A binder for this site on the hydroxyphenylacetyl-CoA thioesterase PaaI from Halobacteria faced a mixed chemical problem. The target's strands and loops placed hydrophobic side chains close to arginines and glutamates, so covering the nonpolar surface also meant accommodating charge. All structures and changes in binding described here were computed, and none was measured.

Target sequence: MADIDAVRRHIESDAYCETLGIDLVSLEEGMAKTRLEVTDDLTNFHGTPHGGAIYSLADAAFAAASNSDGETAVALETNISYLEAVEVGTVLTATADKTHDGGRTAEYEVVVADEGDERIATFRGRVYKP

Starting binder sequence: SDYEKYLELLDEVEDEVFFYLLEDYRNGSPSFGEAAAEEAERLFEEYAQQIDDPELAAEFERRRRVFVAALSNPAFLAALRAAFEAQEQ

In silico complex, binder last:
Amino acid sequence: MADIDAVRRHIESDAYCETLGIDLVSLEEGMAKTRLEVTDDLTNFHGTPHGGAIYSLADAAFAAASNSDGETAVALETNISYLEAVEVGTVLTATADKTHDGGRTAEYEVVVADEGDERIATFRGRVYKP
Amino acid sequence: SDYEKYLELLDEVEDEVFFYLLEDYRNGSPSFGEAAAEEAERLFEEYAQQIDDPELAAEFERRRRVFVAALSNPAFLAALRAAFEAQEQ
């Protein structure tokens, strides 16, 4: 059985997540949800929300989900597709779910959505479980 | 389906590589990951012959490059070694 409480504590005490304001909303075996309010501090040089902040939100959900599945998981690759623009002040939620389990590897899909459930970005991640 | 077969081949390569990583770890190899990278390259090349869909074959080749590069990446290898060490406790 995965130590979900340990994963929760790790995410909740992560200095990078604290700096960006990323919160863990829910965590279950193979699934996680994180949340971020896009503040002025998270904008790029164009004054729009930084893609890195959106990536970090999704990555946090991915890391939590993949490490709550009974074994230590090491990220092998990730990628993100940005679908819609968002404005400062938008609250974003990233929901990670396992989409494939190959034994030593697993794949997760993360959907980033706004408060109206508009899909803002999609993220795919693979882990290796030594 | 072709997609299901593609996933099975990809999973098989990555699962087979595990045994080479474990062997290197257990033997205290100073070249941790090198045998695994060589085997990954060989298995990907062999298994690619079984993928008929050209889009899946291209994606399989892309994943080969990512996986082989990871096995030469010191940060990735350090994370793997740390995971093996944690399992001993």

The binder, an 89-residue miniprotein, met the target with three helices. Helix 1 lay against target His100, Arg104, Thr105 and Tyr128, helix 3 reached Leu76, Glu77 and Glu107, and helix 4 covered Val74 and Pro130. Each trial made one substitution in the running best, initially the starting design, and was compared with it.

Trial 1 changed phenylalanine 18 to histidine in helix 1. The phenylalanine had packed on target Arg104 and Pro130 and made a backbone hydrogen bond with Tyr128. The variant was predicted to bind better and became the running best. His18 packed on all three residues and hydrogen-bonded to Arg104 and Tyr128, although nearby contacts were lost, including the bond from binder Asp11 to target His100. A ring that could both pack and form hydrogen bonds may have suited these particular surroundings.

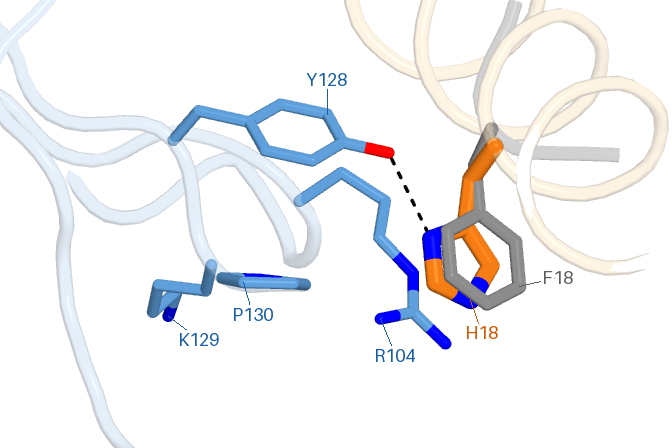
Phenylalanine 18 to histidine near target Arg104, Tyr128 and Pro130, with the old side chain gray, the new one orange and target residues blue. Only one of the repeated predictions is pictured each time, with dashes for its possible hydrogen bonds; the text follows the consensus of the predictions, so the two can differ.

In trial 2, arginine 63 to alanine shortened a helix 3 residue that had formed a salt bridge with target Glu107 and packed on Arg126, despite their like charges. The substitution was expected to hurt greatly and was discarded. No reliable bound arrangement emerged. The salt bridge and packing, both beyond the reach of a methyl group, had probably outweighed any repulsion from Arg126.

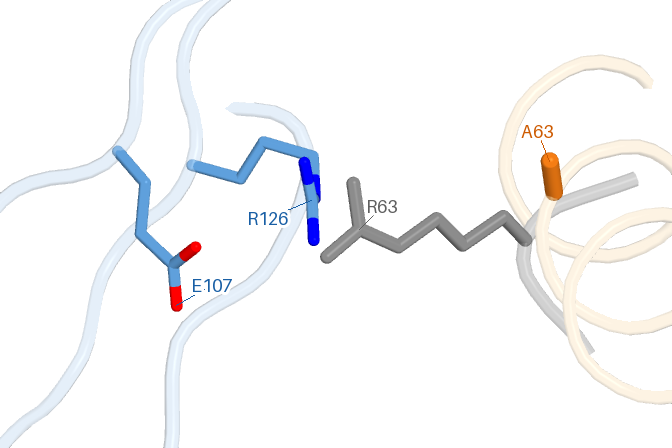
Arginine 63 to alanine, with target Glu107 and Arg126.

Trial 3 tested aspartate 11 to threonine in helix 1, where the aspartate rested against target Gly102. This variant was predicted to bind worse and was set aside. Thr11 only grazed Gly102, while binder Glu14 lost its salt bridge to target Arg126 and packed on Arg104. That rearrangement may have been responsible, as may threonine's branching close to the backbone, which helices tolerate poorly.

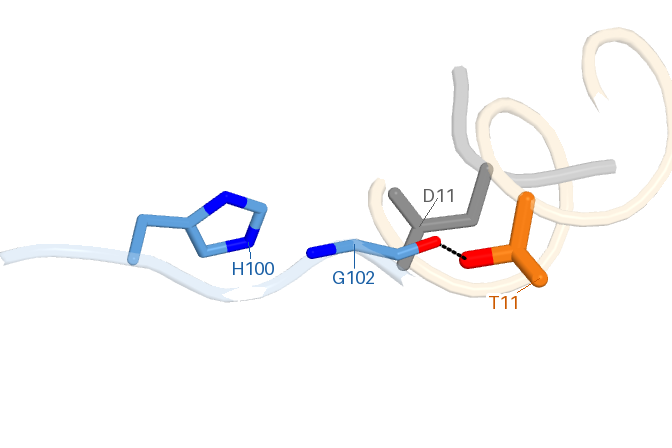
Aspartate 11 to threonine, with target His100 and Gly102.

Trial 4 changed phenylalanine 67 to valine in helix 3, replacing a ring that lay against target Leu76 and Tyr128. The substitution was predicted to destabilize the complex severely and was dropped. The binder could no longer be placed with confidence. Valine, though hydrophobic, was presumably too short to span the two target side chains.

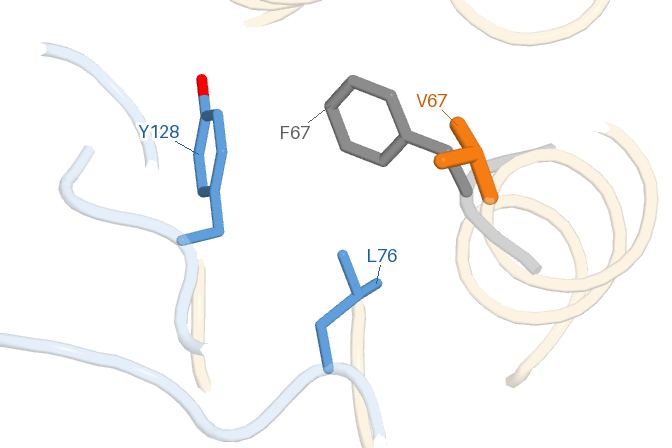
Phenylalanine 67 to valine, with target Leu76 and Tyr128.

In trial 5, alanine 79 to tyrosine enlarged a helix 4 residue that packed on target Val74. It was expected to hurt, so the alanine stayed. Tyr79 still touched only Val74. Binder Asp15 regained its packing on target Arg104, but binder Phe76 lost contact with target Tyr128, suggesting that the added bulk disturbed the neighboring fit without reaching a new partner.

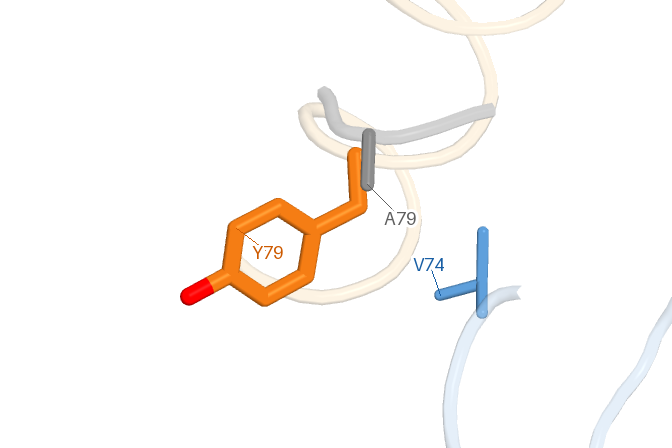
Alanine 79 to tyrosine, with target Val74.

Trial 6 changed glutamate 14 to methionine in helix 1. The glutamate had packed on target Thr105, hydrogen-bonded to it and formed a salt bridge with Arg126. The substitution was predicted to stabilize the complex and joined His18 in the running best. Met14 packed on Thr105 and Tyr128, while the glutamate's polar contacts disappeared, as did a salt bridge between binder Asp15 and target Arg104. Partly burying a carboxylate costs favorable interactions with water, and a flexible, uncharged side chain may have filled this space more cheaply.

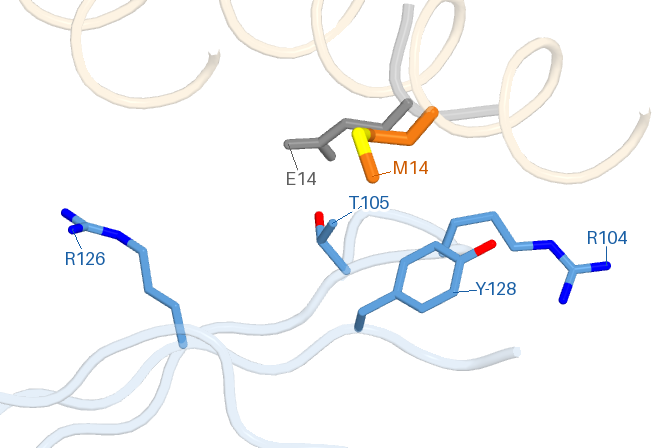
Glutamate 14 to methionine, with target Arg104, Thr105, Arg126 and Tyr128.

Trial 7, valine 13 to isoleucine, concerned a helix 1 position with no persistent contact with the target. The variant was predicted to bind worse and was not kept. Ile13 made no lasting contact either, so the interface offered no explanation.

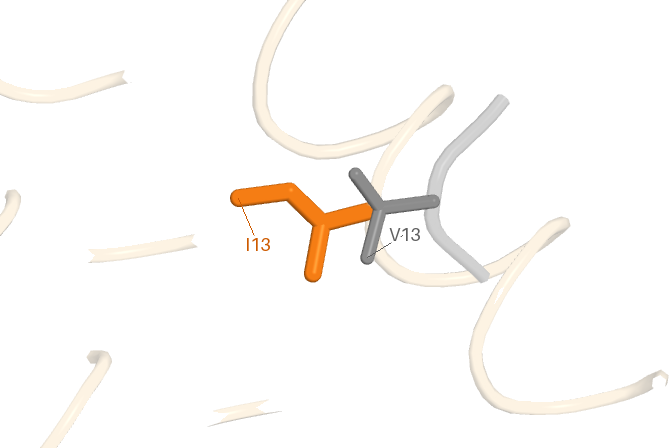
Valine 13 to isoleucine, with no target residue close enough to be drawn.

Trial 8 returned histidine 18 to phenylalanine, now in the presence of Met14. The histidine had hydrogen-bonded to target Arg104 and Tyr128 and packed on Arg104 and Pro130. Predicted binding was about the same, and His18 was retained. Phe18 recovered its original contacts, and among other shifts binder Met14 gained a backbone hydrogen bond with target Tyr128. The advantage of histidine in trial 1 thus seemed to depend on its neighbors, perhaps on having glutamate at position 14.

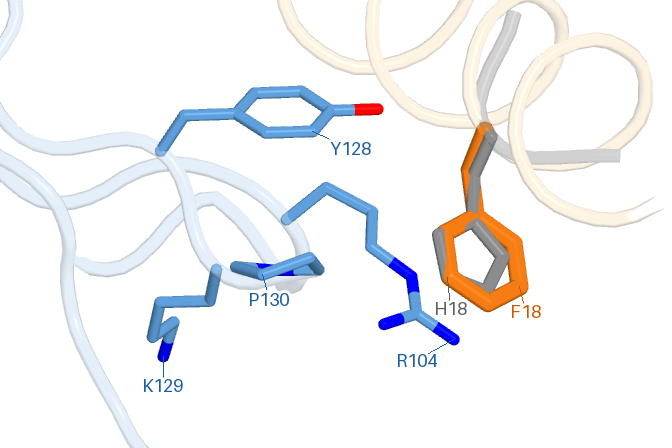
Histidine 18 to phenylalanine, with target Arg104, Tyr128 and Pro130.

In trial 9, methionine 14 to lysine put a positive charge on the side chain that packed against target Thr105 and Tyr128. This was expected to hurt badly, and methionine remained. The prediction gave no dependable docked structure. Lysine resembles methionine in length and flexibility, so its charge, brought near target Arg104 and Arg126, was the likely cause. The position appeared to prefer a neutral side chain, tolerate a negative one and reject a positive one.

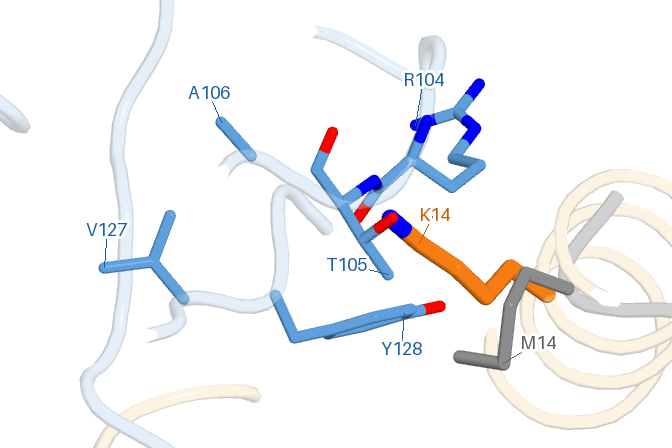
Methionine 14 to lysine, superimposed on the earlier design's pose, with target Arg104, Thr105 and Tyr128.

Trial 10 changed phenylalanine 76 to leucine in helix 4. The binder's ring had packed across target Val74, Leu76 and Tyr128. The variant was predicted to bind far worse and was discarded. The new leucine made only glancing contact with target Val74 and Leu76. Although binder Leu80 gained contact with Val74, it lost Pro130, and binder Phe67 and Ala79 lost Tyr128 and Val74, respectively. The broad ring had apparently supported a whole cluster of packing interactions.

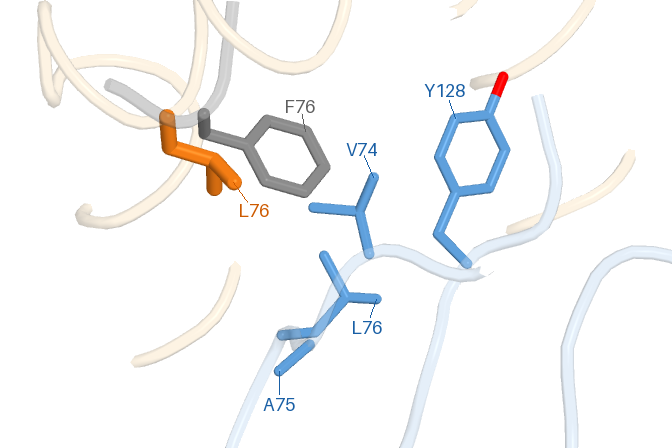
Phenylalanine 76 to leucine, with target Val74, Leu76 and Tyr128.

Trial 11, phenylalanine 76 to valine, replaced the same ring on target Val74, Leu76 and Tyr128 with a still smaller group. It was predicted to destabilize the complex greatly, and phenylalanine again stayed. This time no credible binding position was found. Together with leucine, the result suggested that hydrophobicity was insufficient here without the size or flat shape of a ring.

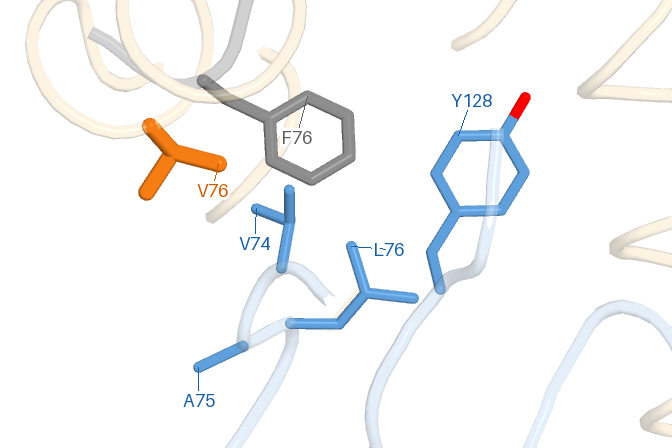
Phenylalanine 76 to valine, with target Val74, Leu76 and Tyr128.

Trial 12 changed phenylalanine 84 to tyrosine, at a helix 4 position resting on target Pro130. The substitution was expected to make little difference and was not adopted. Tyr84 kept that packing, while contacts shifted around binder Met14, His18 and Leu80. Either ring could presumably cover the proline, and the added hydroxyl found no target partner.

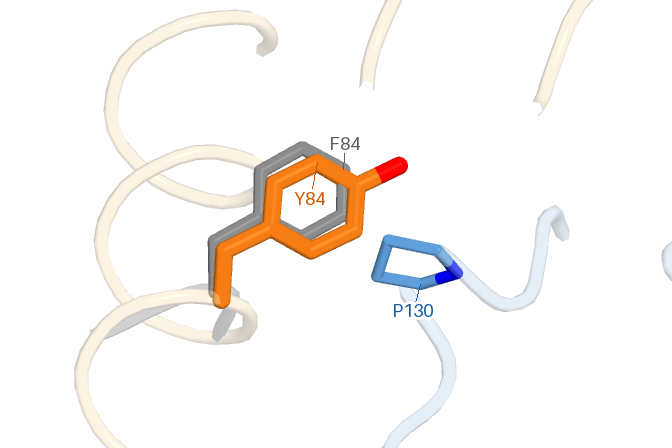
Phenylalanine 84 to tyrosine, with target Pro130.

In trial 13, tyrosine 6 to phenylalanine removed a hydroxyl from a helix 1 residue that had no sustained contact with the target. The variant was predicted to bind better and became the running best. Phe6 also stayed clear of the target, so contacts did not account for the gain. An effect on the binder's own packing was possible but unproven.

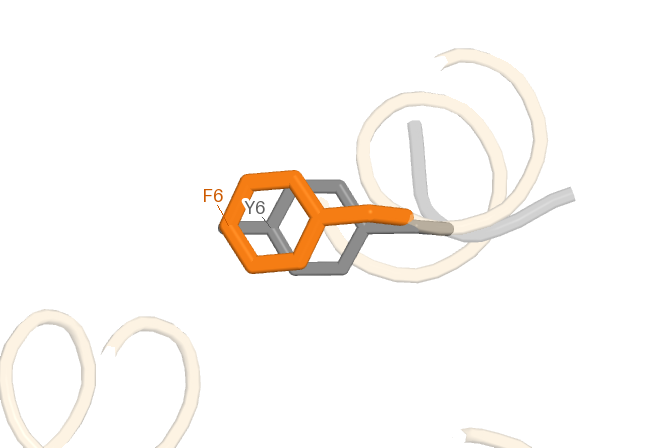
Tyrosine 6 to phenylalanine, with no target residue near enough to be shown.

Trial 14 reversed a charge by changing aspartate 11 to lysine. In the running best, the aspartate hydrogen-bonded to target His100 and packed on Gly102. Predicted binding was essentially unchanged, and Asp11 was kept. Lys11 lacked the hydrogen bond and only brushed Gly102, suggesting that neither contact was essential. Threonine's penalty in trial 3 therefore more likely reflected its branched shape or the different background.

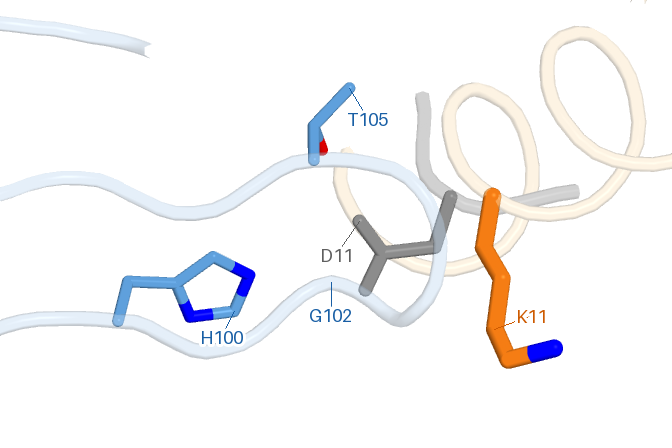
Aspartate 11 to lysine, with target His100, Gly102 and Thr105.

Trial 15 changed phenylalanine 76 to tyrosine, adding a hydroxyl to the ring that covered target Val74, Leu76 and Tyr128. This was expected neither to help nor to hurt appreciably, and it was not carried forward. Tyr76 packed on target Val74 and Leu76 and hydrogen-bonded to the backbone of Val74, but no longer packed on Tyr128. Preserving the ring probably explained the tolerance, with the new bond perhaps offsetting lost packing and the cost of burying a hydroxyl.

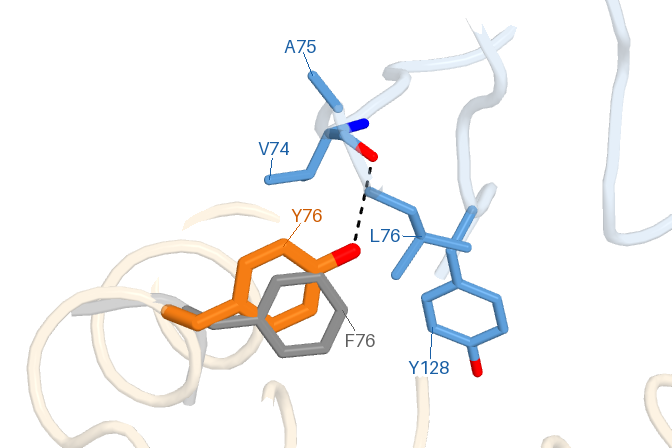
Phenylalanine 76 to tyrosine, with target Val74, Leu76 and Tyr128.

Trial 16 tested tyrosine 3 to glutamine near the start of helix 1, where the ring just reached target Glu107. The variant was predicted to bind about equally well, leaving the running best unchanged. Gln3 had no regular contact with the target, so the tyrosine's marginal touch had probably contributed little.

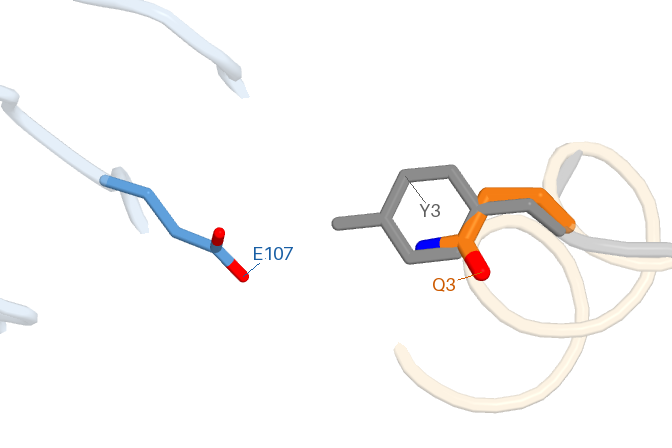
Tyrosine 3 to glutamine, with target Glu107.

The best design overall came from trial 13 and combined phenylalanine 18 to histidine, glutamate 14 to methionine and tyrosine 6 to phenylalanine. It was predicted to bind far better than the starting design, and its interface was modelled with confidence.

Final binder sequence: SDYEKFLELLDEVMDEVHFYLLEDYRNGSPSFGEAAAEEAERLFEEYAQQIDDPELAAEFERRRRVFVAALSNPAFLAALRAAFEAQEQ

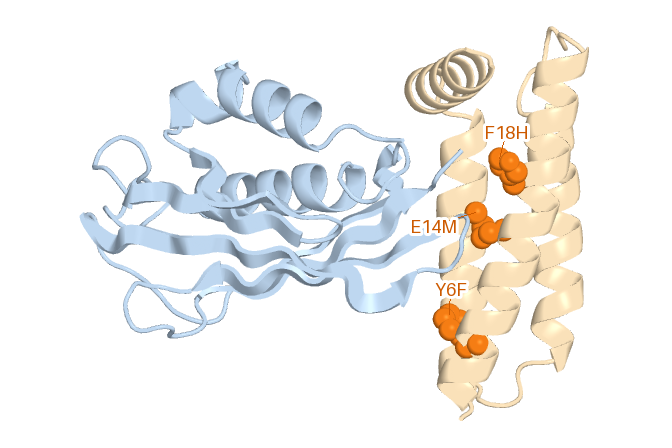
The whole final complex, with the target pale blue, the binder pale orange and the side chains that differ from the start as orange spheres.

Against this target, the predictions favored aromatic rings at binder positions 67 and 76 to cover target Val74, Leu76 and Tyr128, with either phenylalanine or tyrosine serving at 76. They also favored arginine at 63, paired with target Glu107, and uncharged methionine at 14, against target Thr105 and Tyr128. Around target Pro130, histidine or phenylalanine served at 18 once Met14 was present, and phenylalanine or tyrosine at 84. Away from the interface, phenylalanine at 6 and valine at 13 were preferred for reasons the contacts did not reveal. The predictions weighed against tyrosine in place of the small Ala79 and threonine at 11, and most strongly against shrinking the side chains at 63, 67 or 76 or placing a positive charge at 14.